# Adenylyl-sulfate kinase minibinder: changes at the interface

Target, a bacterial adenylyl-sulfate kinase: MMKNGFVYWITGLSGAGKTTIGKLLYEKLKENKNNIVFLDGDILREVFGCDLGYSANDRKKSAMRNSRLCKALSDQGIDVVCSTISMFNECREWNKQNIKNYKEIYIKVPMDILIMRDQKGLYSRAIKGEIKNVMGIDIEFEEPKNSDIIILNDGSVDPIKIVSKIIELVKEC

Starting binder, 80 residues: GKFKLEKRNFAIIIKALKRYLKKHKNEKFKKSPDYKEFIKVVDELEKIDDDDDKAIDEIIKKNENLEEKIKNIFVDLLEQ

Predicted structure:
Amino acid sequence: MMKNGFVYWITGLSGAGKTTIGKLLYEKLKENKNNIVFLDGDILREVFGCDLGYSANDRKKSAMRNSRLCKALSDQGIDVVCSTISMFNECREWNKQNIKNYKEIYIKVPMDILIMRDQKGLYSRAIKGEIKNVMGIDIEFEEPKNSDIIILNDGSVDPIKIVSKIIELVKEC
Amino acid sequence: GKFKLEKRNFAIIIKALKRYLKKHKNEKFKKSPDYKEFIKVVDELEKIDDDDDKAIDEIIKKNENLEEKIKNIFVDLLEQ
């Protein structure tokens, strides 16, 4: 019977460094396994045809699509590194119950640091009312409390060292 | 292609989608033109190395509407 692939679900708010950490983790894991893919929120929206917006309801639908794709891949022995906001308890509980080899990694950044970073002007534009549907500003998010790995990414640690720590922690399982 | 996916990731995912569809979709769906075209593309991809970016690009370019058809299949398949 084919073994399920591993899903590394990297979650956090926009600007938390999920894609940077996810790409580095993917490249390191790929050194030892060819049957691995990297997905992030922008890639996933394009895969599904960009038919969903950023409202809370659309974000929840998008999150569930991401979860189901990860399951479909892992059921076939493919490892997945998935960097996605997807900060809904319902989604994370579904992953835990339905994805056999699931590791949840929460990249935590205090909101004041995210606003200071202001990646691509996202938070400043949202605060000024120039854009809507930004999680942490005008959409509430459900902060993960029970993630397998929680990383504080306040900028004090090099992303490469963060990835090395994640790899160490994953091996303990 | 037009997807932001790396070519190897695209190839891996599309092959996995074919296997998923074979297991989970009924015969009426499998007779659809979109499914038949999708299978034709995947069969070409299965003949080449997942790391052969140039060959994957040639297959994608030959199938001009491929991205739209794959997107429709993904949405239909994974929205349960």

## The site

The target is adenylyl-sulfate kinase, which uses ATP to phosphorylate adenylyl sulfate during sulfate assimilation. The sequence shown may be one domain of it. Both the structures and the outcomes below were computed, and nothing here has been tested at the bench.

The site on the target mixes greasy and charged residues. V37, I43, V47, F48, L69, A72, L73 and I78 offer nonpolar surface. Around them lie the acids E27 and E46, the bases K30, R65 and R68, and the polar Y26 and Q76.

The starting binder met this site with three parts. Its N-terminal loop lay near E46, I43 and V47. Its first helix ran from Y26 and K30, past V37 and L73, to Q76 and A72. Its fifth helix and the tail after it covered F48, L69, R68 and R65. Each trial altered the best design so far, called the reference.

## Trial 1: N to W at 9, I to M at 13, A to F at 16, L to Y at 78

Three changes fell in the binder's first helix. N9 hydrogen-bonded to Y26 and touched V37, I13 sat against L73, and A16 made a hydrogen bond to Q76 through its backbone. The fourth was in the fifth helix, where L78 rested on F48, R68 and L69.

The variant came out far behind in the prediction, and the reference stayed. The model could not place it reliably, so there are no new contacts to compare. Three of the four side chains grew much bulkier or more aromatic, which may have been too much for a close-fitting surface, but the trial cannot say which change mattered.

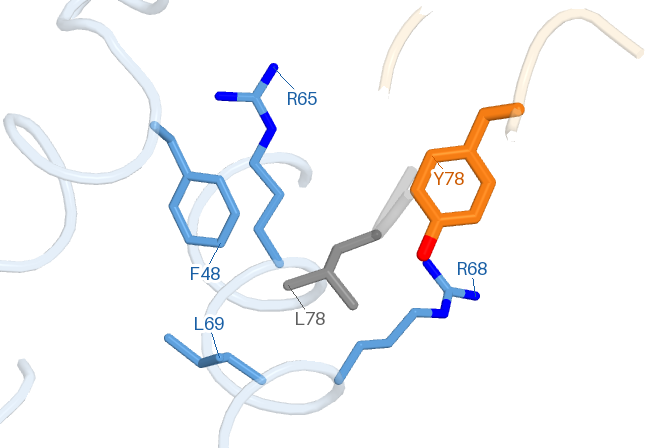
L to Y at position 78, laid onto the earlier design's pose, with the old side chain gray, the new one orange and target residues F48, R65, R68 and L69 blue. Here and below, any dashes link polar atoms that lie close in one sampled model; only those that persist from model to model count as bonds in the text.

## Trial 2: A to P at 16, F to I at 74

A16 again offered its backbone hydrogen bond to Q76. F74, in the fifth helix, lay on the target's V47, F48 and L69.

This pair was strongly disfavored by the calculation, and the reference was kept. No dependable placement emerged. Proline fits poorly inside a helix, a likely problem at 16, though the loss of an aromatic ring at 74 came with it.

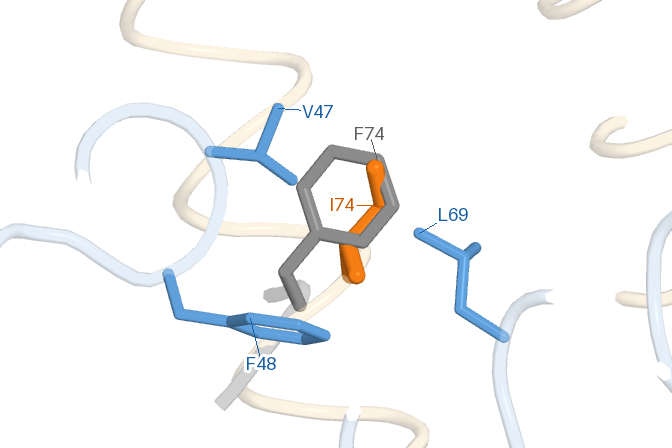
F to I at position 74, beside target residues V47, F48 and L69.

## Trial 3: K to W at 4, R to T at 19

K4, in the binder's N-terminal loop, touched E46 and hydrogen-bonded to it through its backbone. R19, in the first helix, hydrogen-bonded to Q76 and lay against it.

The prediction put this variant behind, though not by a large margin, so the reference held. T19 kept both of its contacts with Q76, while W4 held no steady contact. Nearby, L5 lost I43, although F3 gained V47 and R8 gained K30 and N34. Tryptophan lacks the positive charge that suits lysine to E46, which may explain part of the drop.

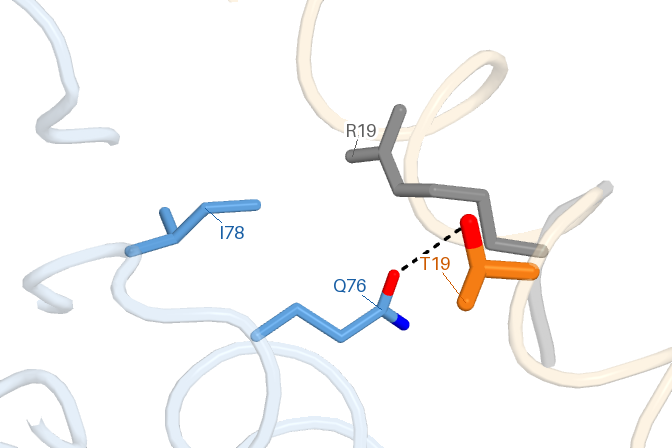
R to T at position 19, with target residues Q76 and I78.

## Trial 4: K to R at 4, E to A at 6, Y to E at 20, V to P at 75

K4 held E46 as before. E6, also in the loop, hydrogen-bonded to Y26 despite sitting near the like-charged E27. Y20 lay on A72 from the first helix, and V75 touched F48 from the fifth.

The variant ranked behind in the prediction, and none of its changes was carried forward. Its pose was too uncertain to read contacts from. A charged glutamate is a poor match for nonpolar A72, one plausible cause among four changes.

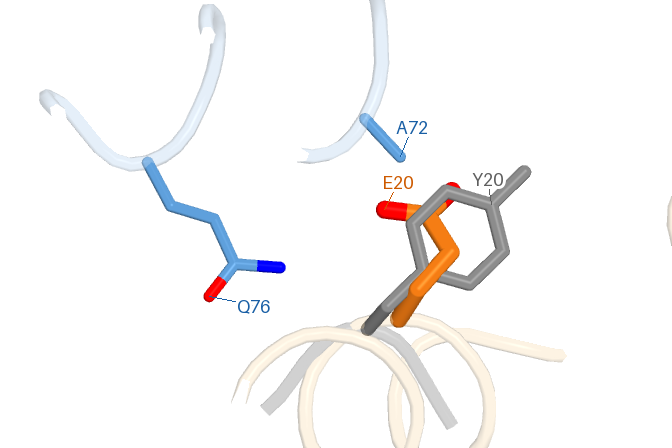
Y to E at position 20, near target residues A72 and Q76.

## Trial 5: K to R at 4, I to Y at 13

Position 4 faced E46, and I13 faced L73 from the middle of the first helix.

The calculation disfavored the pair by a wide margin, leaving the reference in place. Once more the binder could not be positioned with confidence. Arginine keeps lysine's charge, so the larger, more polar tyrosine at 13 is the likelier suspect, but the two were not separated.

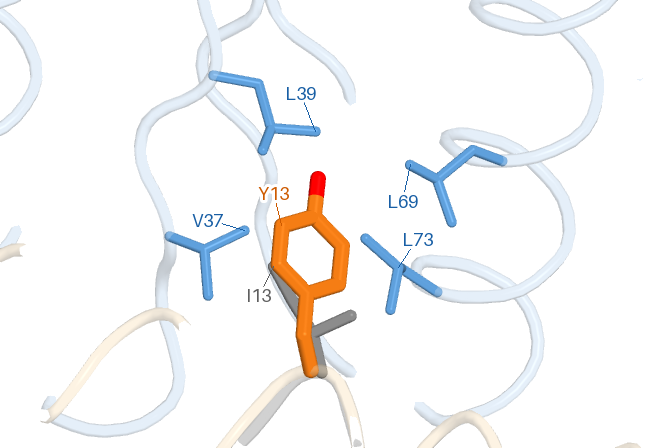
I to Y at position 13, laid onto the earlier design's pose, with target residues V37, L39, L69 and L73.

## Trial 6: I to Q at 13, E to Q at 79

I13 still rested on L73. E79, in the binder's C-terminal tail, formed a salt bridge with R65.

The result was a large drop in the prediction, and the reference did not change. No trustworthy pose came back. Both changes run against their surroundings: glutamine is polar where L73 is greasy, and it has no charge to pair with R65.

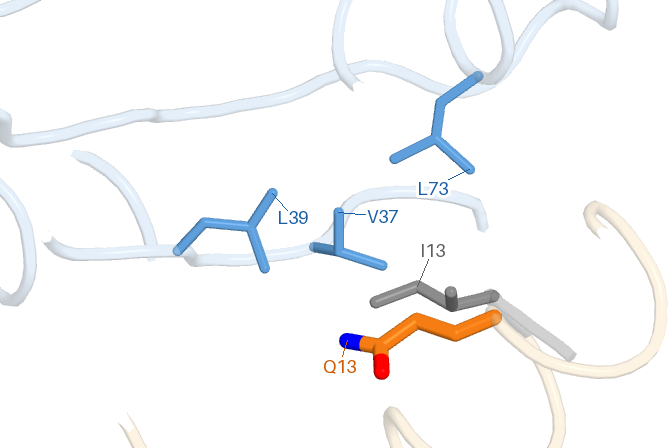
I to Q at position 13, laid onto the earlier design's pose, with target residues V37, L39 and L73.

## Trial 7: R to Q at 8, R to K at 19

R8 had many partners near the start of the first helix. Its side chain hydrogen-bonded to Y26 and to the backbone of N34 and I36, even with the like-charged K30 close by. R19 served Q76.

This variant fell far behind in the prediction, so both arginines stayed. Its placement was unreliable. Glutamine is shorter than arginine and may be unable to serve so many partners at once, though the change at 19 clouds the reading.

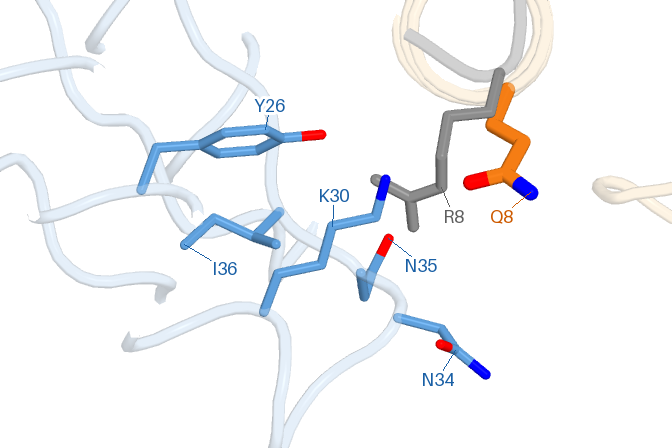
R to Q at position 8, among target residues Y26, K30, N34, N35 and I36.

## Trial 8: G to S at 1, E to D at 79

G1 had no steady contact with the target. E79 touched R65 and paired with its charge.

The pair was favored by the calculation and became the new reference, with S1 and D79 carried forward. D79 kept both contacts with R65, as expected of another acid, and S1 still touched nothing steadily. R8 also gained contact with K30. These small differences do not really explain the gain.

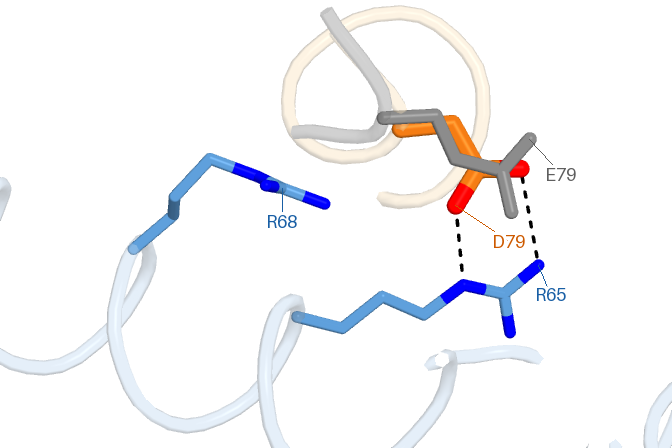
E to D at position 79, facing target residues R65 and R68.

## Trial 9: E to D at 6, I to L at 13

E6 hydrogen-bonded to Y26. In the new reference I13 touched both V37 and L73.

The prediction placed the variant far behind, and the reference remained. The contacts could not be read with confidence. Both swaps are conservative, so the size of the drop is hard to explain; aspartate's shorter reach toward Y26 is one possibility.

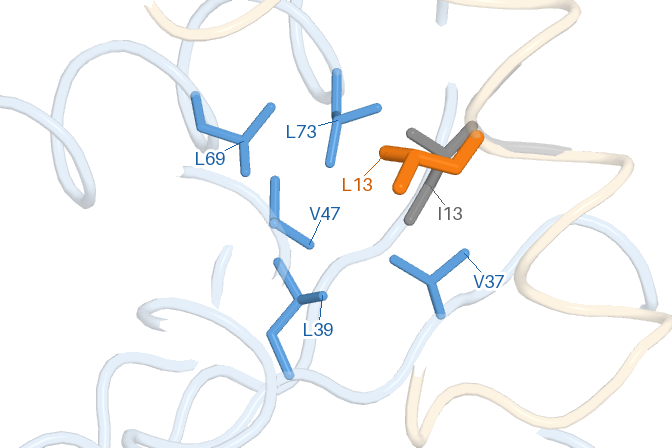
I to L at position 13, with target residues V37, L39, V47, L69 and L73.

## Trial 10: F to V at 3, R to V at 8, N to F at 9, K to V at 71

F3 touched E46 and V47 from the loop. R8 held Y26, K30, N34 and I36, and N9 held Y26 and V37. K71, in the fifth helix, lay against G49.

A large loss was predicted, and nothing was adopted. The model settled on no clear pose. Valine and phenylalanine side chains cannot hydrogen-bond, so positions 8 and 9 could no longer serve Y26 that way, a likely part of the cost.

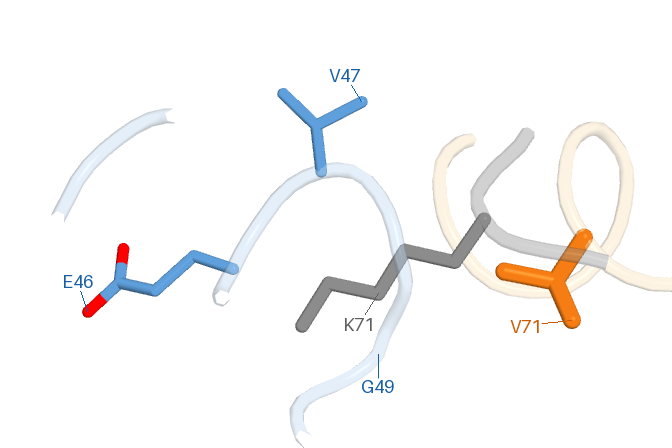
K to V at position 71, laid onto the earlier design's pose, with target residues E46, V47 and G49.

## Trial 11: Y to T at 20, D to V at 79

Y20 covered A72, and D79 paired with R65.

The variant was heavily disfavored by the calculation, and the reference kept both residues. No firm placement was found. Valine has no charge to offer R65, and threonine is much smaller than tyrosine; either could have contributed.

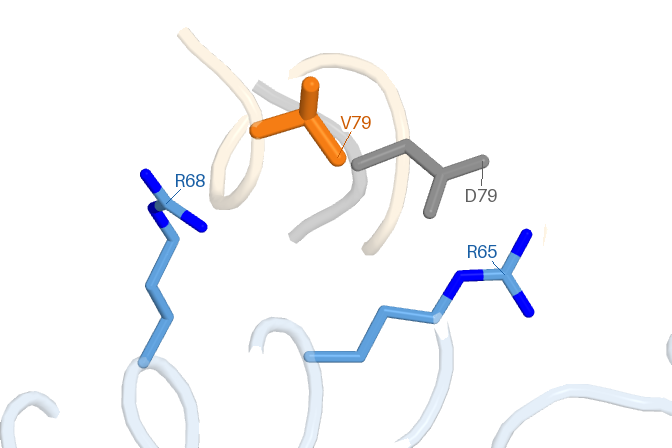
D to V at position 79, near target residues R65 and R68.

## Trial 12: A to R at 16, L to Y at 78

A16 kept its backbone hydrogen bond to Q76. L78 lay on F48, R68 and L69, with a backbone hydrogen bond to R68.

It came out far behind in the prediction, so the reference stood. Its pose was again unresolved. Arginine is far larger than alanine and may crowd position 16, while tyrosine brings a polar group to a largely greasy contact at 78.

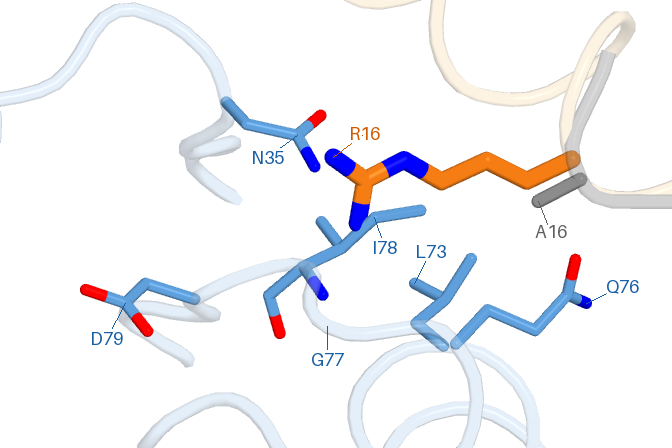
A to R at position 16, laid onto the earlier design's pose, with target residues N35, L73, Q76, G77, I78 and D79.

## Trial 13: F to M at 74, V to R at 75

F74 covered V47, F48 and L69, and its neighbor V75 touched F48.

The pair came out ahead in the prediction and set a new reference, carrying M74 and R75. M74 kept all three greasy contacts. R75 stayed on F48, hydrogen-bonded to its backbone and formed a salt bridge with D51, while Q80 gained a backbone hydrogen bond to R68. The opposite charges of R75 and D51 probably helped, though M74 arrived alongside.

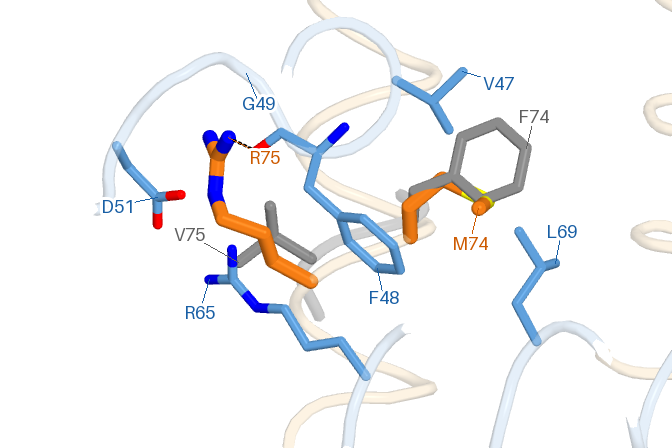
F to M at position 74 and V to R at position 75, with target residues V47, F48, G49, D51, R65 and L69.

## Trial 14: K to N at 4, I to Y at 13

K4 still held E46, and I13 lay on L73.

The calculation ranked this variant far below the reference, which stayed. There was no reliable pose to examine. Asparagine gives up the charge that suits E46, and tyrosine adds bulk and polarity beside L73, but their shares cannot be told apart.

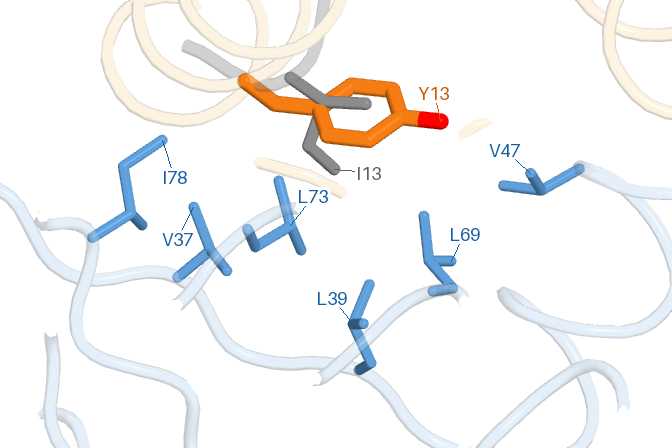
I to Y at position 13, with target residues V37, L39, V47, L69, L73 and I78.

## Trial 15: K to F at 2, I to V at 13, L to G at 21, R to T at 75

K2 made only fleeting contact with E46, and L21 had no steady contact. I13 lay on L73. R75 held F48 and D51.

This set was favored by the calculation, and all four changes entered the new reference. F2 settled on V47, a greasy match that may have helped, and V13 touched both V37 and L73. T75 kept F48 but lost D51, and G21 touched nothing. Elsewhere, S1 gained a backbone hydrogen bond to E46, and E6 gained contact with Y26 and a salt bridge with K30. F3, R19 and L78 each lost a contact.

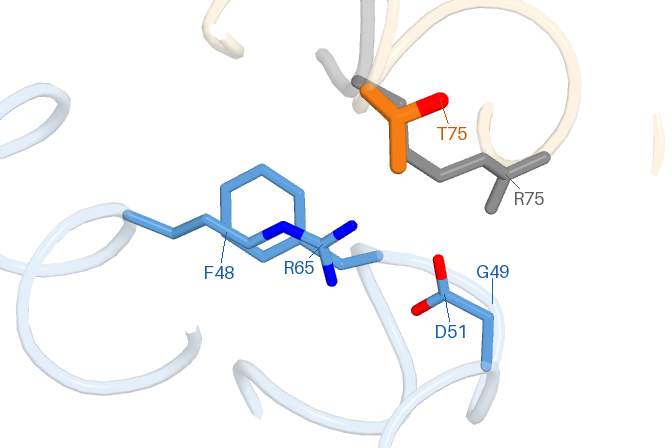
R to T at position 75, with target residues F48, G49, D51 and R65.

## Trial 16: L to K at 78, D to E at 79

L78 rested on F48 and L69, with its backbone hydrogen-bonded to R68. D79 paired with R65.

The variant dropped far behind in the prediction, and the reference was retained. The model gave no dependable placement. Lysine puts a positive charge among greasy residues and near R68, a likelier fault than exchanging one acid for another.

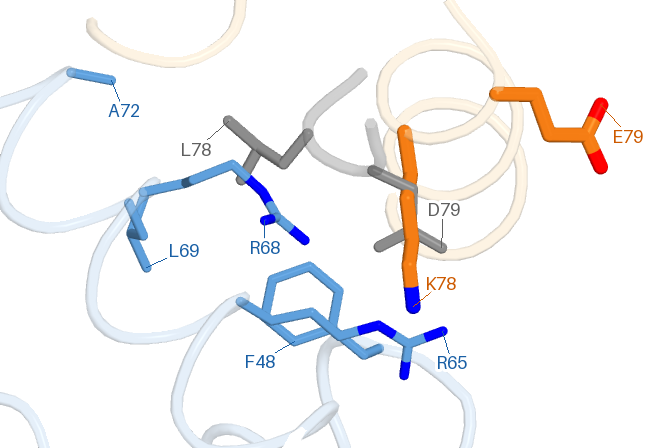
L to K at position 78 and D to E at position 79, laid onto the earlier design's pose, with target residues F48, R65, R68, L69 and A72.

## Trial 17: L to M at 17, K to V at 69

L17, in the first helix, only grazed L69. K69, in the fifth helix, had no steady contact.

The pair came out ahead in the prediction, and both changes were kept. M17 now lay on L69 and A72, while V69 still touched nothing. K4 regained E46 and L78 regained R68, but E6 lost its salt bridge with K30 and T75 lost F48. Methionine's long, nonpolar side chain suits L69 and A72, which may account for some of the gain.

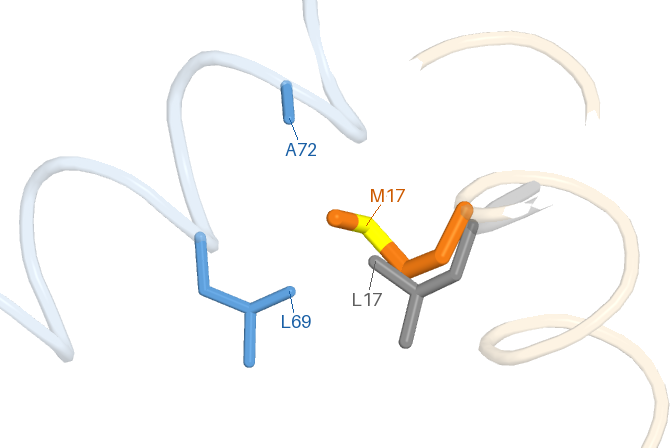
L to M at position 17, beside target residues L69 and A72.

## The final design

The last reference was the best design overall, and it was predicted to be far better than the start.

Final binder: SFFKLEKRNFAIVIKAMKRYGKKHKNEKFKKSPDYKEFIKVVDELEKIDDDDDKAIDEIIKKNENLEEVIKNIMTDLLDQ

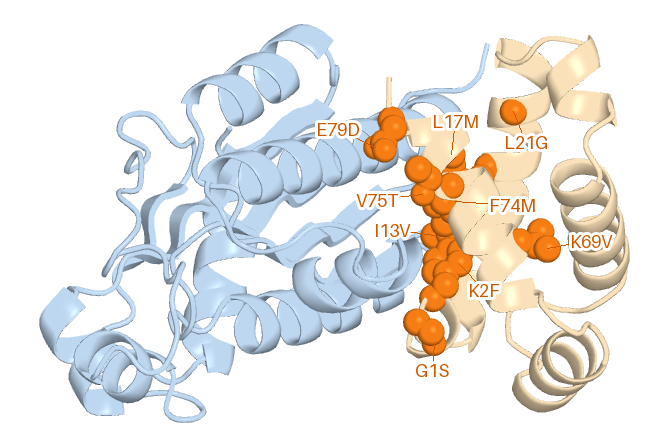
The whole final complex, with the target pale blue, the binder pale orange and the side chains that differ from the start shown as orange spheres.

## What this target wants from a binder

The predictions favor a nonpolar center with charged and polar contacts around it. In the first helix, position 13 faces V37 and L73 and was kept only as isoleucine or valine, both compact and branched close to the backbone. Leucine, methionine, tyrosine and glutamine all appeared in variants that fell far behind, always with other changes. Position 17 accepted methionine against L69 and A72. Position 16 is best left as alanine, since phenylalanine, proline and arginine all came with losses.

In the fifth helix, position 78 favors leucine against F48 and L69; tyrosine and lysine both accompanied large drops. Position 74 worked as phenylalanine or methionine, while isoleucine was tried only beside a proline at 16. Position 75 is more forgiving: valine, arginine and threonine all served in a reference, and the final threonine has no steady contact.

Among the polar positions, R8 and N9 both reach Y26 and nearby backbone, and no replacement was kept. E6 also bonds to Y26, and its replacements fared no better. An acid at 79 suits R65, whereas neutral residues there came with large losses. Whether aspartate truly beats glutamate is unsettled. Lysine at 4 suits E46, but arginine also appeared in losing sets, so charge alone may not be enough.

The predictions therefore advise against bulk at 16, polar or charged groups at 13 and 78, and the loss of the hydrogen-bonding side chains at 8 and 9. Because every trial combined changes, these are preferences to test one at a time.